The target is a DUF4177 domain-containing protein. The site approached by this 71-residue helical minibinder is made mostly of loops.

Target sequence: MKNLFISLAIVLFSFLETNAQVEYKIVTSVESIVPSGLGRSRMISANEEKNYKDFTSTQTKEDRSRNKSKRDEIRVKDFDETKLLNFYNLSGIRFQNIAANDALMTSKINTMAKEGWELAFVTSAVESEAGKDDGKGIFITRYIFKRNKQ

Starting binder sequence: PSPEEKAEIREDLRENFRQSPQDVPNDEASIERLIRKALKATKLYGFSDDEAFDLLTTVFDEKTVRKVFAQ

In silico complex, binder last:
Amino acid sequence: MKNLFISLAIVLFSFLETNAQVEYKIVTSVESIVPSGLGRSRMISANEEKNYKDFTSTQTKEDRSRNKSKRDEIRVKDFDETKLLNFYNLSGIRFQNIAANDALMTSKINTMAKEGWELAFVTSAVESEAGKDDGKGIFITRYIFKRNKQ
Amino acid sequence: PSPEEKAEIREDLRENFRQSPQDVPNDEASIERLIRKALKATKLYGFSDDEAFDLLTTVFDEKTVRKVFAQ
């Protein structure tokens, strides 16, 4: 009889793990690396949910139609925008600006953690013109958070 | 870039320059070099000559900016 109770508890525990759902949230930072401190730097997160299926078409041999949704239907109008600093000022690279952005992103990660979000993935990329003059450039980072749904 | 973007960039550059007095050069040749570098960068970014002049004179002495523009 004792082994039956232990076995039942193990099975019930396994059911609880199987029924857990995960949700994700993406936060993106864009930081200007344009010389002389030009451009704008921001950390962005959407406050609106979208269903990607509303903007999706399936391409097949029999049907090559593209999704005809207007650009306004995809746009998000309710989002958080956190001001960040650019990597450069007029005198050159400004490390204090980088430290300030790190402090703001750390504050965001800690705030997300208080709300149950775990940082699952981080990825970054740079866009910069190679060659003679680099009049544009951004450093972009995506922070991918996850948490268990209730 | 929009007029609102250019205005924000102007204010941000003013703030950054005021907050970094130790990084500001003391000699005229170094200041002129910074102005030339910034002028090139503003034009590549999409500022007109007039917009670049207005931006640079909020940070640098107008006489020095005019000297660089005359070259």

At the outset, the target's Leu38 and Leu90 meet hydrophobic binder side chains, while its Arg40, Arg42, Lys83 and Asp133 form salt bridges. All structures and binding outcomes here are computed estimates, not measurements. Each step mutates the running best, initially the starting binder, and is compared with it.

## Step 1: I9Y, L44S, Y45I

Is predicted binding lower or higher after I9Y, L44S and Y45I?

Lower. Binder Ile9 in helix 1 and Tyr45 in helix 2 rest against target Leu38 and Gly39, while binder Leu44 meets target Asp133 and Gly135. Smaller side chains on helix 2 may cost packing, but the variant cannot be placed reliably, and no mutation can be singled out.

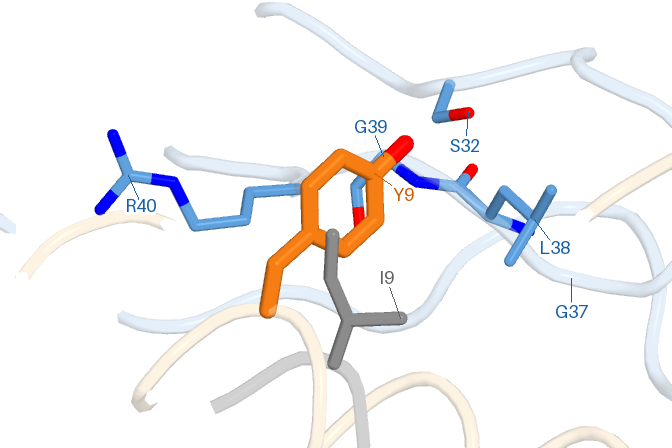
I9Y overlaid on the earlier pose near target Leu38, Gly39 and Arg40, with the old side chain gray, the new one orange and target residues blue. Each close-up shows one of several predicted models, with close polar atoms joined by dashes; some don't hold up in repeat predictions, and the text doesn't count them.

## Step 2: N16F, K37Y, Y45F

Would N16F, K37Y and Y45F make the binder better?

Probably not; it looks far worse. Beforehand, binder Asn16 lies against target Asn89, binder Lys37 grazes target Ser36, and binder Tyr45 covers target Val34, Leu38 and Gly39. Each mutation reduces polarity, which may suit these loops poorly, though there is no dependable pose to confirm it.

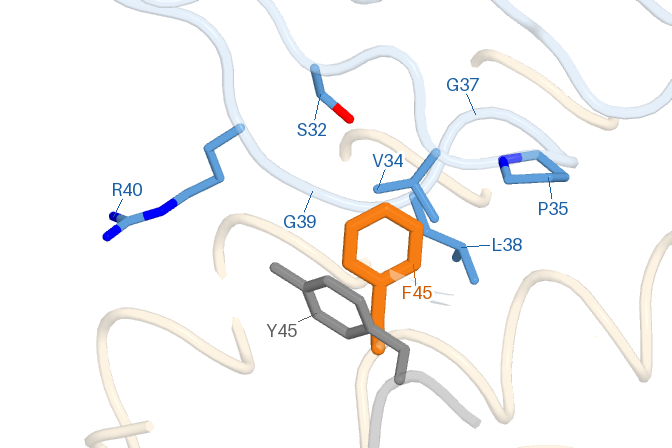
Y45F overlaid on the earlier pose beside target Val34, Leu38 and Gly39.

## Step 3: E8K, Q19F, A38S

What do E8K, Q19F and A38S do to binding?

They are predicted to impair it. Binder Glu8 forms salt bridges with target Arg40 and Arg42, which a lysine would plausibly repel. Binder Gln19 only brushes target Arg94, as binder Ala38 does target Ser36 and Leu90. The variant's placement is uncertain, so the charge reversal remains just a suspect.

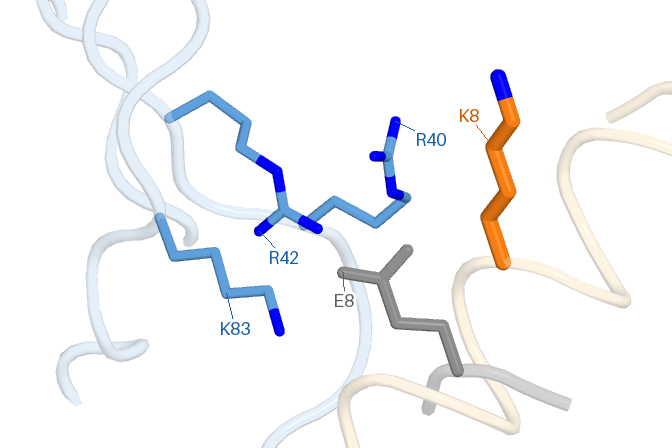
E8K with target Arg40, Arg42 and Lys83.

## Step 4: E5D, L13I, K40N

Are E5D, L13I and K40N harmful or helpful to the complex?

Very harmful, by prediction, and no clear binding pose emerges. Binder Glu5 pairs with target Arg40, and binder Lys40 with target Asp133; the mutations shorten the acid and remove the lysine's charge. Binder Leu13 sits against target Gly37 and Leu90, where isoleucine's branching might fit less well.

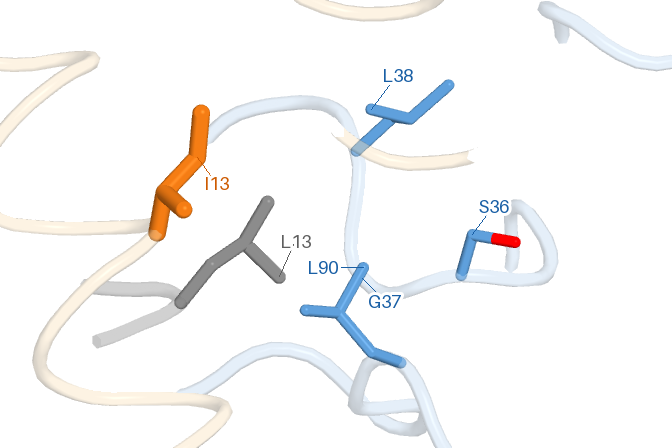
L13I among target Gly37, Leu38 and Leu90.

## Step 5: E8D, A41T, T42L

Is modelled binding lower or higher after E8D, A41T and T42L?

Lower. Aspartate keeps the charge of binder Glu8 but has less reach toward target Arg40 and Arg42. Binder Ala41 skims target Leu38 and binder Thr42 packs against it, so larger residues could crowd that loop. Without a trustworthy pose, both explanations are tentative.

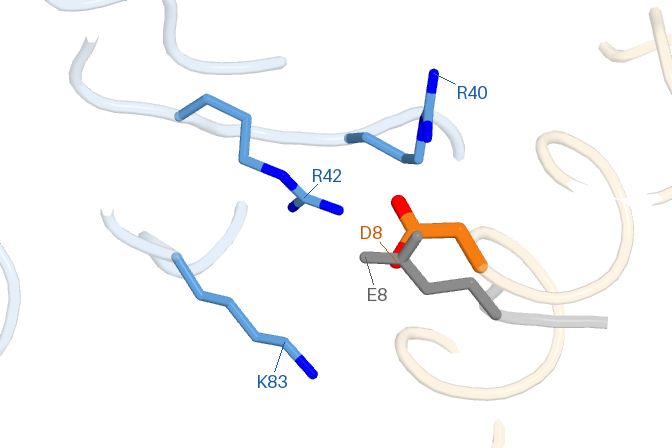
E8D overlaid on the earlier pose near target Arg40, Arg42 and Lys83.

## Step 6: N16W, L34D, V59G

Would N16W, L34D and V59G improve the binder?

Probably not; it looks much worse and finds no convincing placement. Binder Asn16, Leu34 and Val59 contact target Asn89, Ser91 and Leu90, respectively. Added bulk, a new charge and a lost side chain could each disturb that patch, and glycine may also loosen helix 3. The starting binder is still the running best.

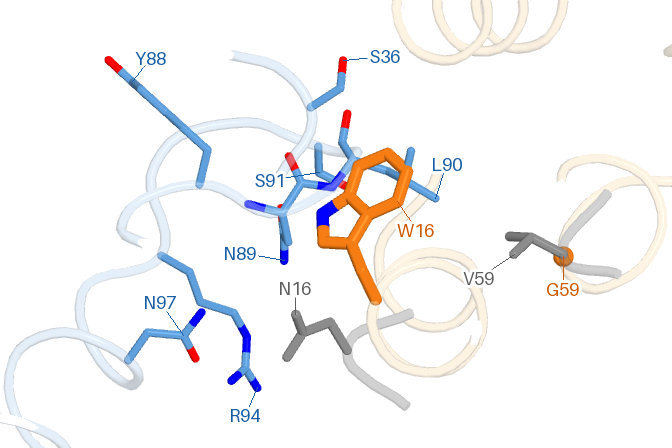
N16W and V59G overlaid on the earlier pose around target Asn89, Leu90 and Ser91.

## Step 7: I9Y, F17W, S30T

How do I9Y, F17W and S30T affect binding?

They enhance predicted binding, and all three enter the running best. Binder Trp17 keeps phenylalanine's contact with target Leu90 and adds a hydrogen bond to the backbone of target Ser36, something an indole NH makes possible. Binder Tyr9 gives up isoleucine's packing on target Leu38 and Gly39 and merely grazes Arg40. Binder position 30 has no lasting contact before or after.

The pose also shifts. Binder Asp12, Gln19 and Ser20 gain interactions with target Arg40, Arg94 and Asn89, respectively, while binder Glu5 leaves target Arg40 and binder Leu13 leaves target Gly37. The tryptophan offers an appealing explanation, but the gain belongs to the combination.

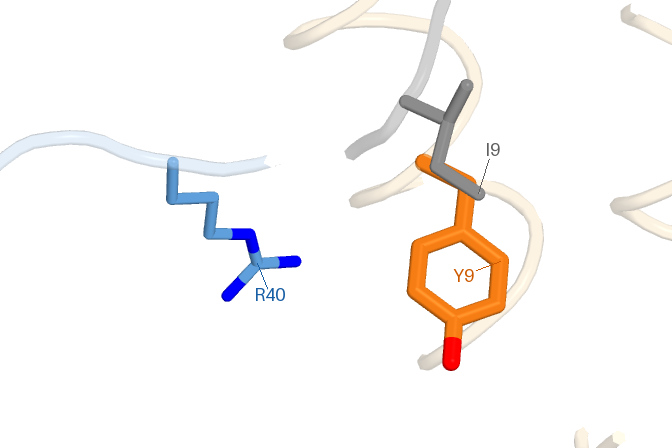
I9Y beside target Arg40, with the old binder overlaid on the new pose.

## Step 8: Q19A, Y45L, F60I

Do Q19A, Y45L and F60I harm or help the complex?

They harm it in the prediction. Binder Ala19 loses glutamine's packing against target Arg94. Binder Leu45 still meets target Leu38 but lacks tyrosine's hydrogen bond to the Gly39 backbone. Binder Ile60 keeps contact with target Leu90, yet binder Trp17 and Ser20 lose theirs. New contacts, including a salt bridge from binder Glu15 to target Lys83, apparently do not compensate.

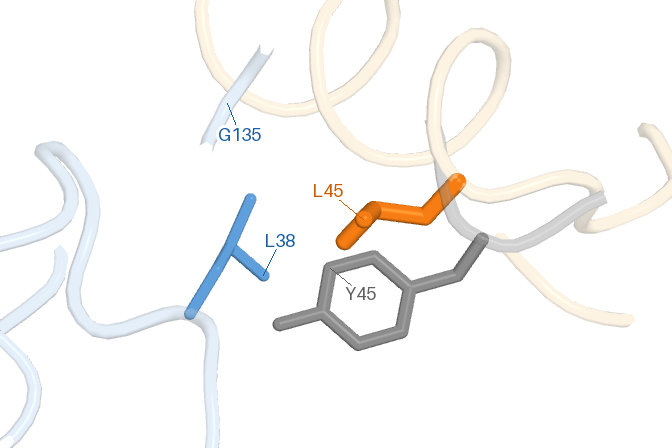
Y45L near target Leu38 and Gly135, with the old binder overlaid on the new pose.

## Step 9: P21L, T42S

Is binding expected to be lower or higher after P21L and T42S?

Higher, and both are carried forward. Neither position touches the target consistently, before or after, so their own contacts do not explain this. Replacing proline may let helix 1 settle differently: nearby, binder Gln19 gains a hydrogen bond to target Asn97 and binder Asp23 meets target Arg94. Binder Leu13 also gains packing on target Leu38. Meanwhile, binder Tyr45 loosens from target Leu38 and Gly39, and binder Ser20 loses its hydrogen bond to target Asn89.

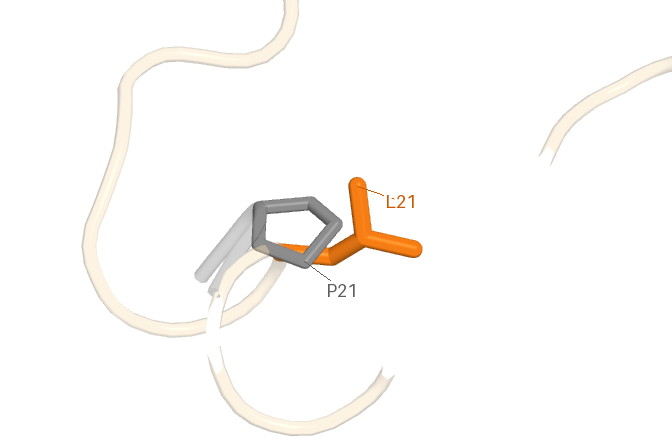
P21L, with no target residue near enough to be drawn.

## Step 10: Y9L, Q19D, L44S

Would Y9L, Q19D and L44S make a better binder?

Probably not; it looks worse. In the running best, binder Tyr9 now hydrogen-bonds to the backbone of target Gly39 and lies against Gly39 and Arg40; leucine retains only the Arg40 contact. Binder Asp19 gains a salt bridge with target Arg94 but loses glutamine's hydrogen bonds to Asn89, Arg94 and Asn97. Binder Ser44 gives up leucine's packing along target Asp133 to Gly135. Together, these losses seem to outweigh the new charge pairing.

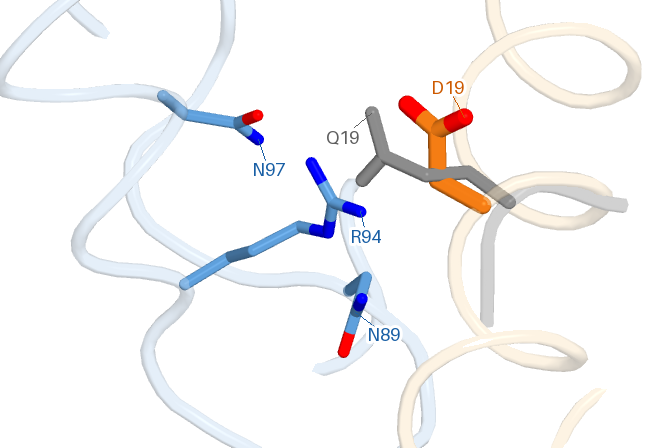
Q19D with target Asn89, Arg94 and Asn97.

## Step 11: Y9H, W17N, Q19S

What happens to binding with Y9H, W17N and Q19S?

It is predicted to fall sharply. Binder Tyr9 and Trp17 hydrogen-bond to the target backbone at Gly39 and Ser36, and binder Gln19 to target Asn89, Arg94 and Asn97. The replacements can all form hydrogen bonds but are smaller, suggesting that reach and packing matter too. No reliable pose shows which contacts survive.

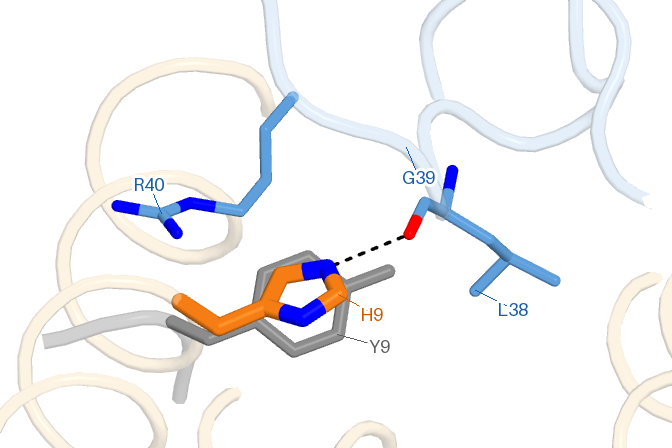
Y9H beside target Leu38, Gly39 and Arg40.

## Step 12: Y9I, D12W, F60V

Are Y9I, D12W and F60V harmful or helpful?

Strongly harmful to the modelled complex, whose arrangement becomes uncertain. Tryptophan cannot replace the salt bridges from binder Asp12 to target Arg40 and Arg42. Isoleucine lacks the hydroxyl that lets binder Tyr9 bond to target Gly39, and valine offers target Leu90 less surface than binder Phe60. Any of these could contribute.

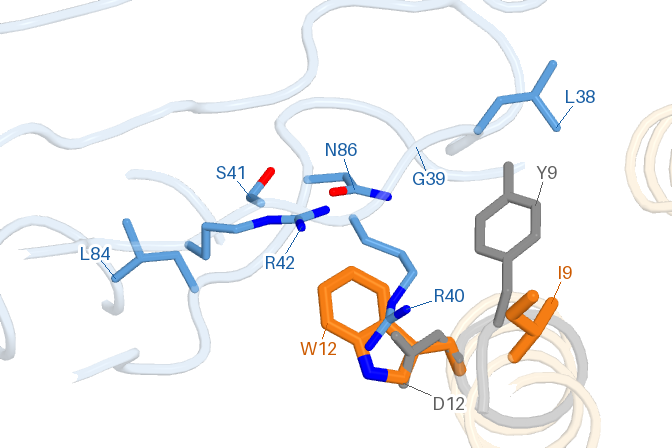
D12W and Y9I near target Gly39, Arg40 and Arg42.

## Step 13: N16L

Is computed binding lower or higher after N16L?

Far lower. Binder Asn16, in helix 1, hydrogen-bonds to the backbone of target Tyr88 and nestles against Asn89. Leucine is similar in size but has no polar side-chain group. Although the variant has no settled pose, this lone mutation suggests that the amide is important.

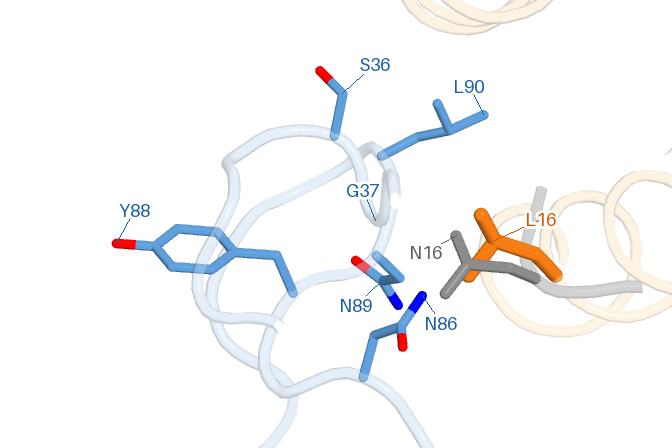
N16L among target Tyr88, Asn89 and Leu90.

## Step 14: Y45I

Would Y45I make the binder better?

Probably, yes; predicted binding improves, and Y45I joins the running best. Binder Tyr45 by now only brushes target Leu38, whereas isoleucine packs against it, plausibly a snugger hydrophobic fit. Binder Lys37 loses its packing on target Leu90. The same mutation appears in the unfavorable combination of step 1, so a group's result on one design need not predict a member's effect on another.

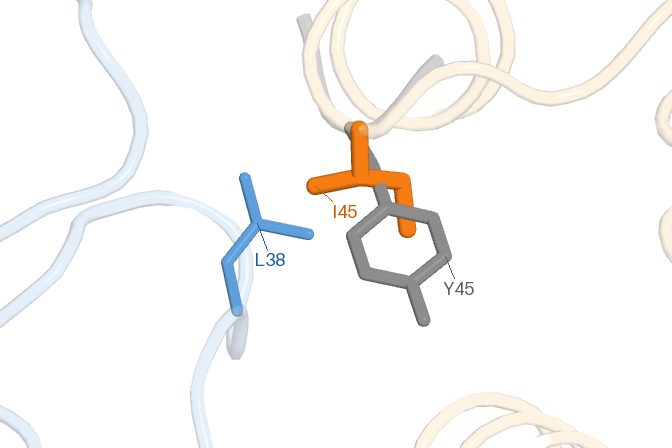
Y45I beside target Leu38.

## Step 15: N16F

What does N16F do to binding?

It greatly impairs predicted binding. Binder Phe16 lies against target Leu85 and Asn86, losing asparagine's hydrogen bond to the Tyr88 backbone and its contact with Asn89. Binder Tyr9 also stops packing on target Arg40. As with leucine, nonpolar surface appears to be a poor substitute for the amide.

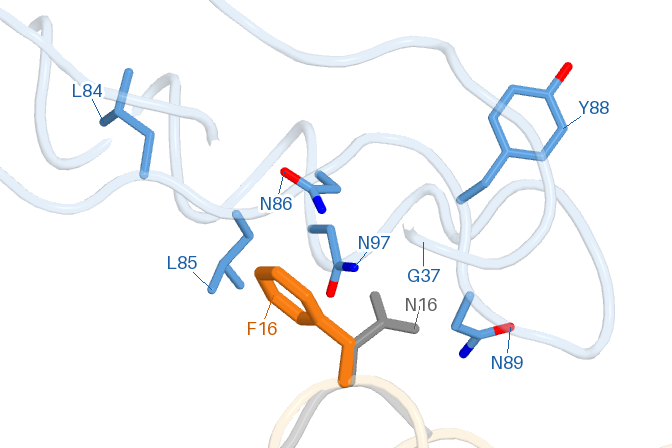
N16F with target Leu85, Asn86, Tyr88 and Asn89.

## Step 16: K37T

Is K37T harmful or helpful to the complex?

Neither; it is predicted to be roughly neutral, and the running best keeps lysine. Binder Lys37, in helix 2, hydrogen-bonds to the backbone of target Leu90, while the shorter threonine only skims Ser36 and Leu90. That bond seems dispensable, perhaps because holding a flexible lysine still offsets its benefit.

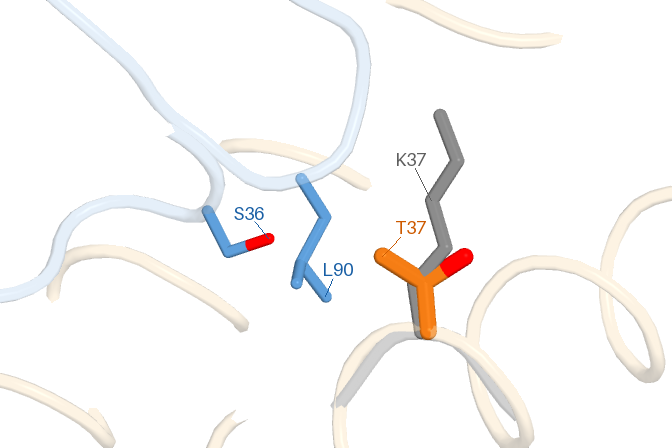
K37T near target Ser36 and Leu90.

## Step 17: L44Y

Is predicted binding lower or higher after L44Y?

Neither; it is essentially the same, so leucine stays. Binder Leu44 lies along target Asp133, Asp134 and Gly135. Tyrosine packs against the latter two and hydrogen-bonds to the backbone of both aspartates. Those bonds may simply replace ones the loop would make with water.

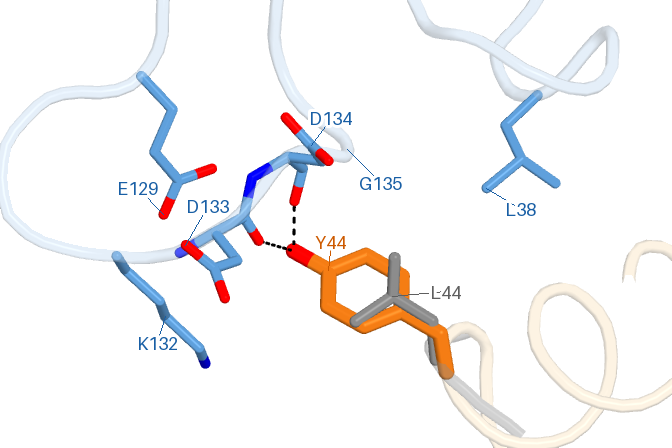
L44Y alongside target Asp133, Asp134 and Gly135.

## The resulting design

The overall best is the design from step 14, carrying I9Y, F17W, P21L, S30T, T42S and Y45I. It is predicted to bind far better than the starting binder, with a confidently modelled interface.

Final binder sequence: PSPEEKAEYREDLRENWRQSLQDVPNDEATIERLIRKALKASKLIGFSDDEAFDLLTTVFDEKTVRKVFAQ

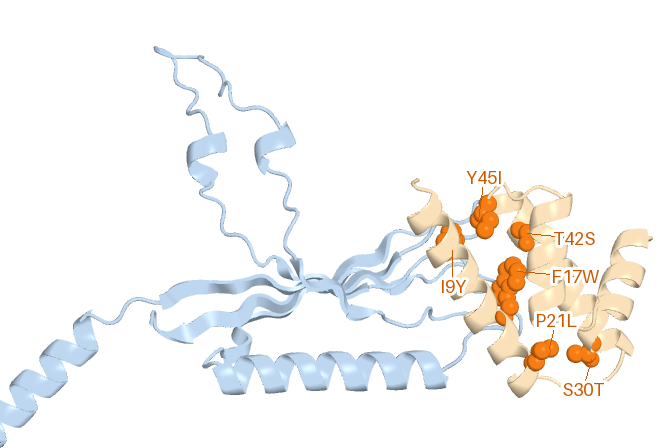
The whole final complex, with the target pale blue, the binder pale orange and side chains that differ from the start as orange spheres.

## What this target wants

The predictions favor a helix 1 that hydrogen-bonds to the backbone of the target's loops. The clearest case is the small amide of binder Asn16 at target Tyr88. Large aromatic donors, binder Tyr9 at target Gly39 and binder Trp17 at target Ser36, also appear favored, as does binder Gln19 reaching target Asn89, Arg94 and Asn97, though their evidence comes from combined mutations.

Hydrophobic packing surrounds these bonds. Binder Leu13, Ala41 and Ile45 cover target Leu38, with isoleucine preferred over tyrosine in this pose, while binder Trp17, Leu34, Ala38 and Phe60 enclose target Leu90. The favored design also matches charges: binder Glu8 and Asp12 face target Arg40, binder Asp23 faces target Arg94, and binder Lys40 faces target Asp133. Binder positions 37 and 44 tolerate threonine and tyrosine, respectively.

The predictions argue most directly against hydrophobic replacements for binder Asn16. More tentatively, they discourage removing the acids that face target Arg40, or shrinking the side chains at binder positions 9, 17, 19, 44 and 60.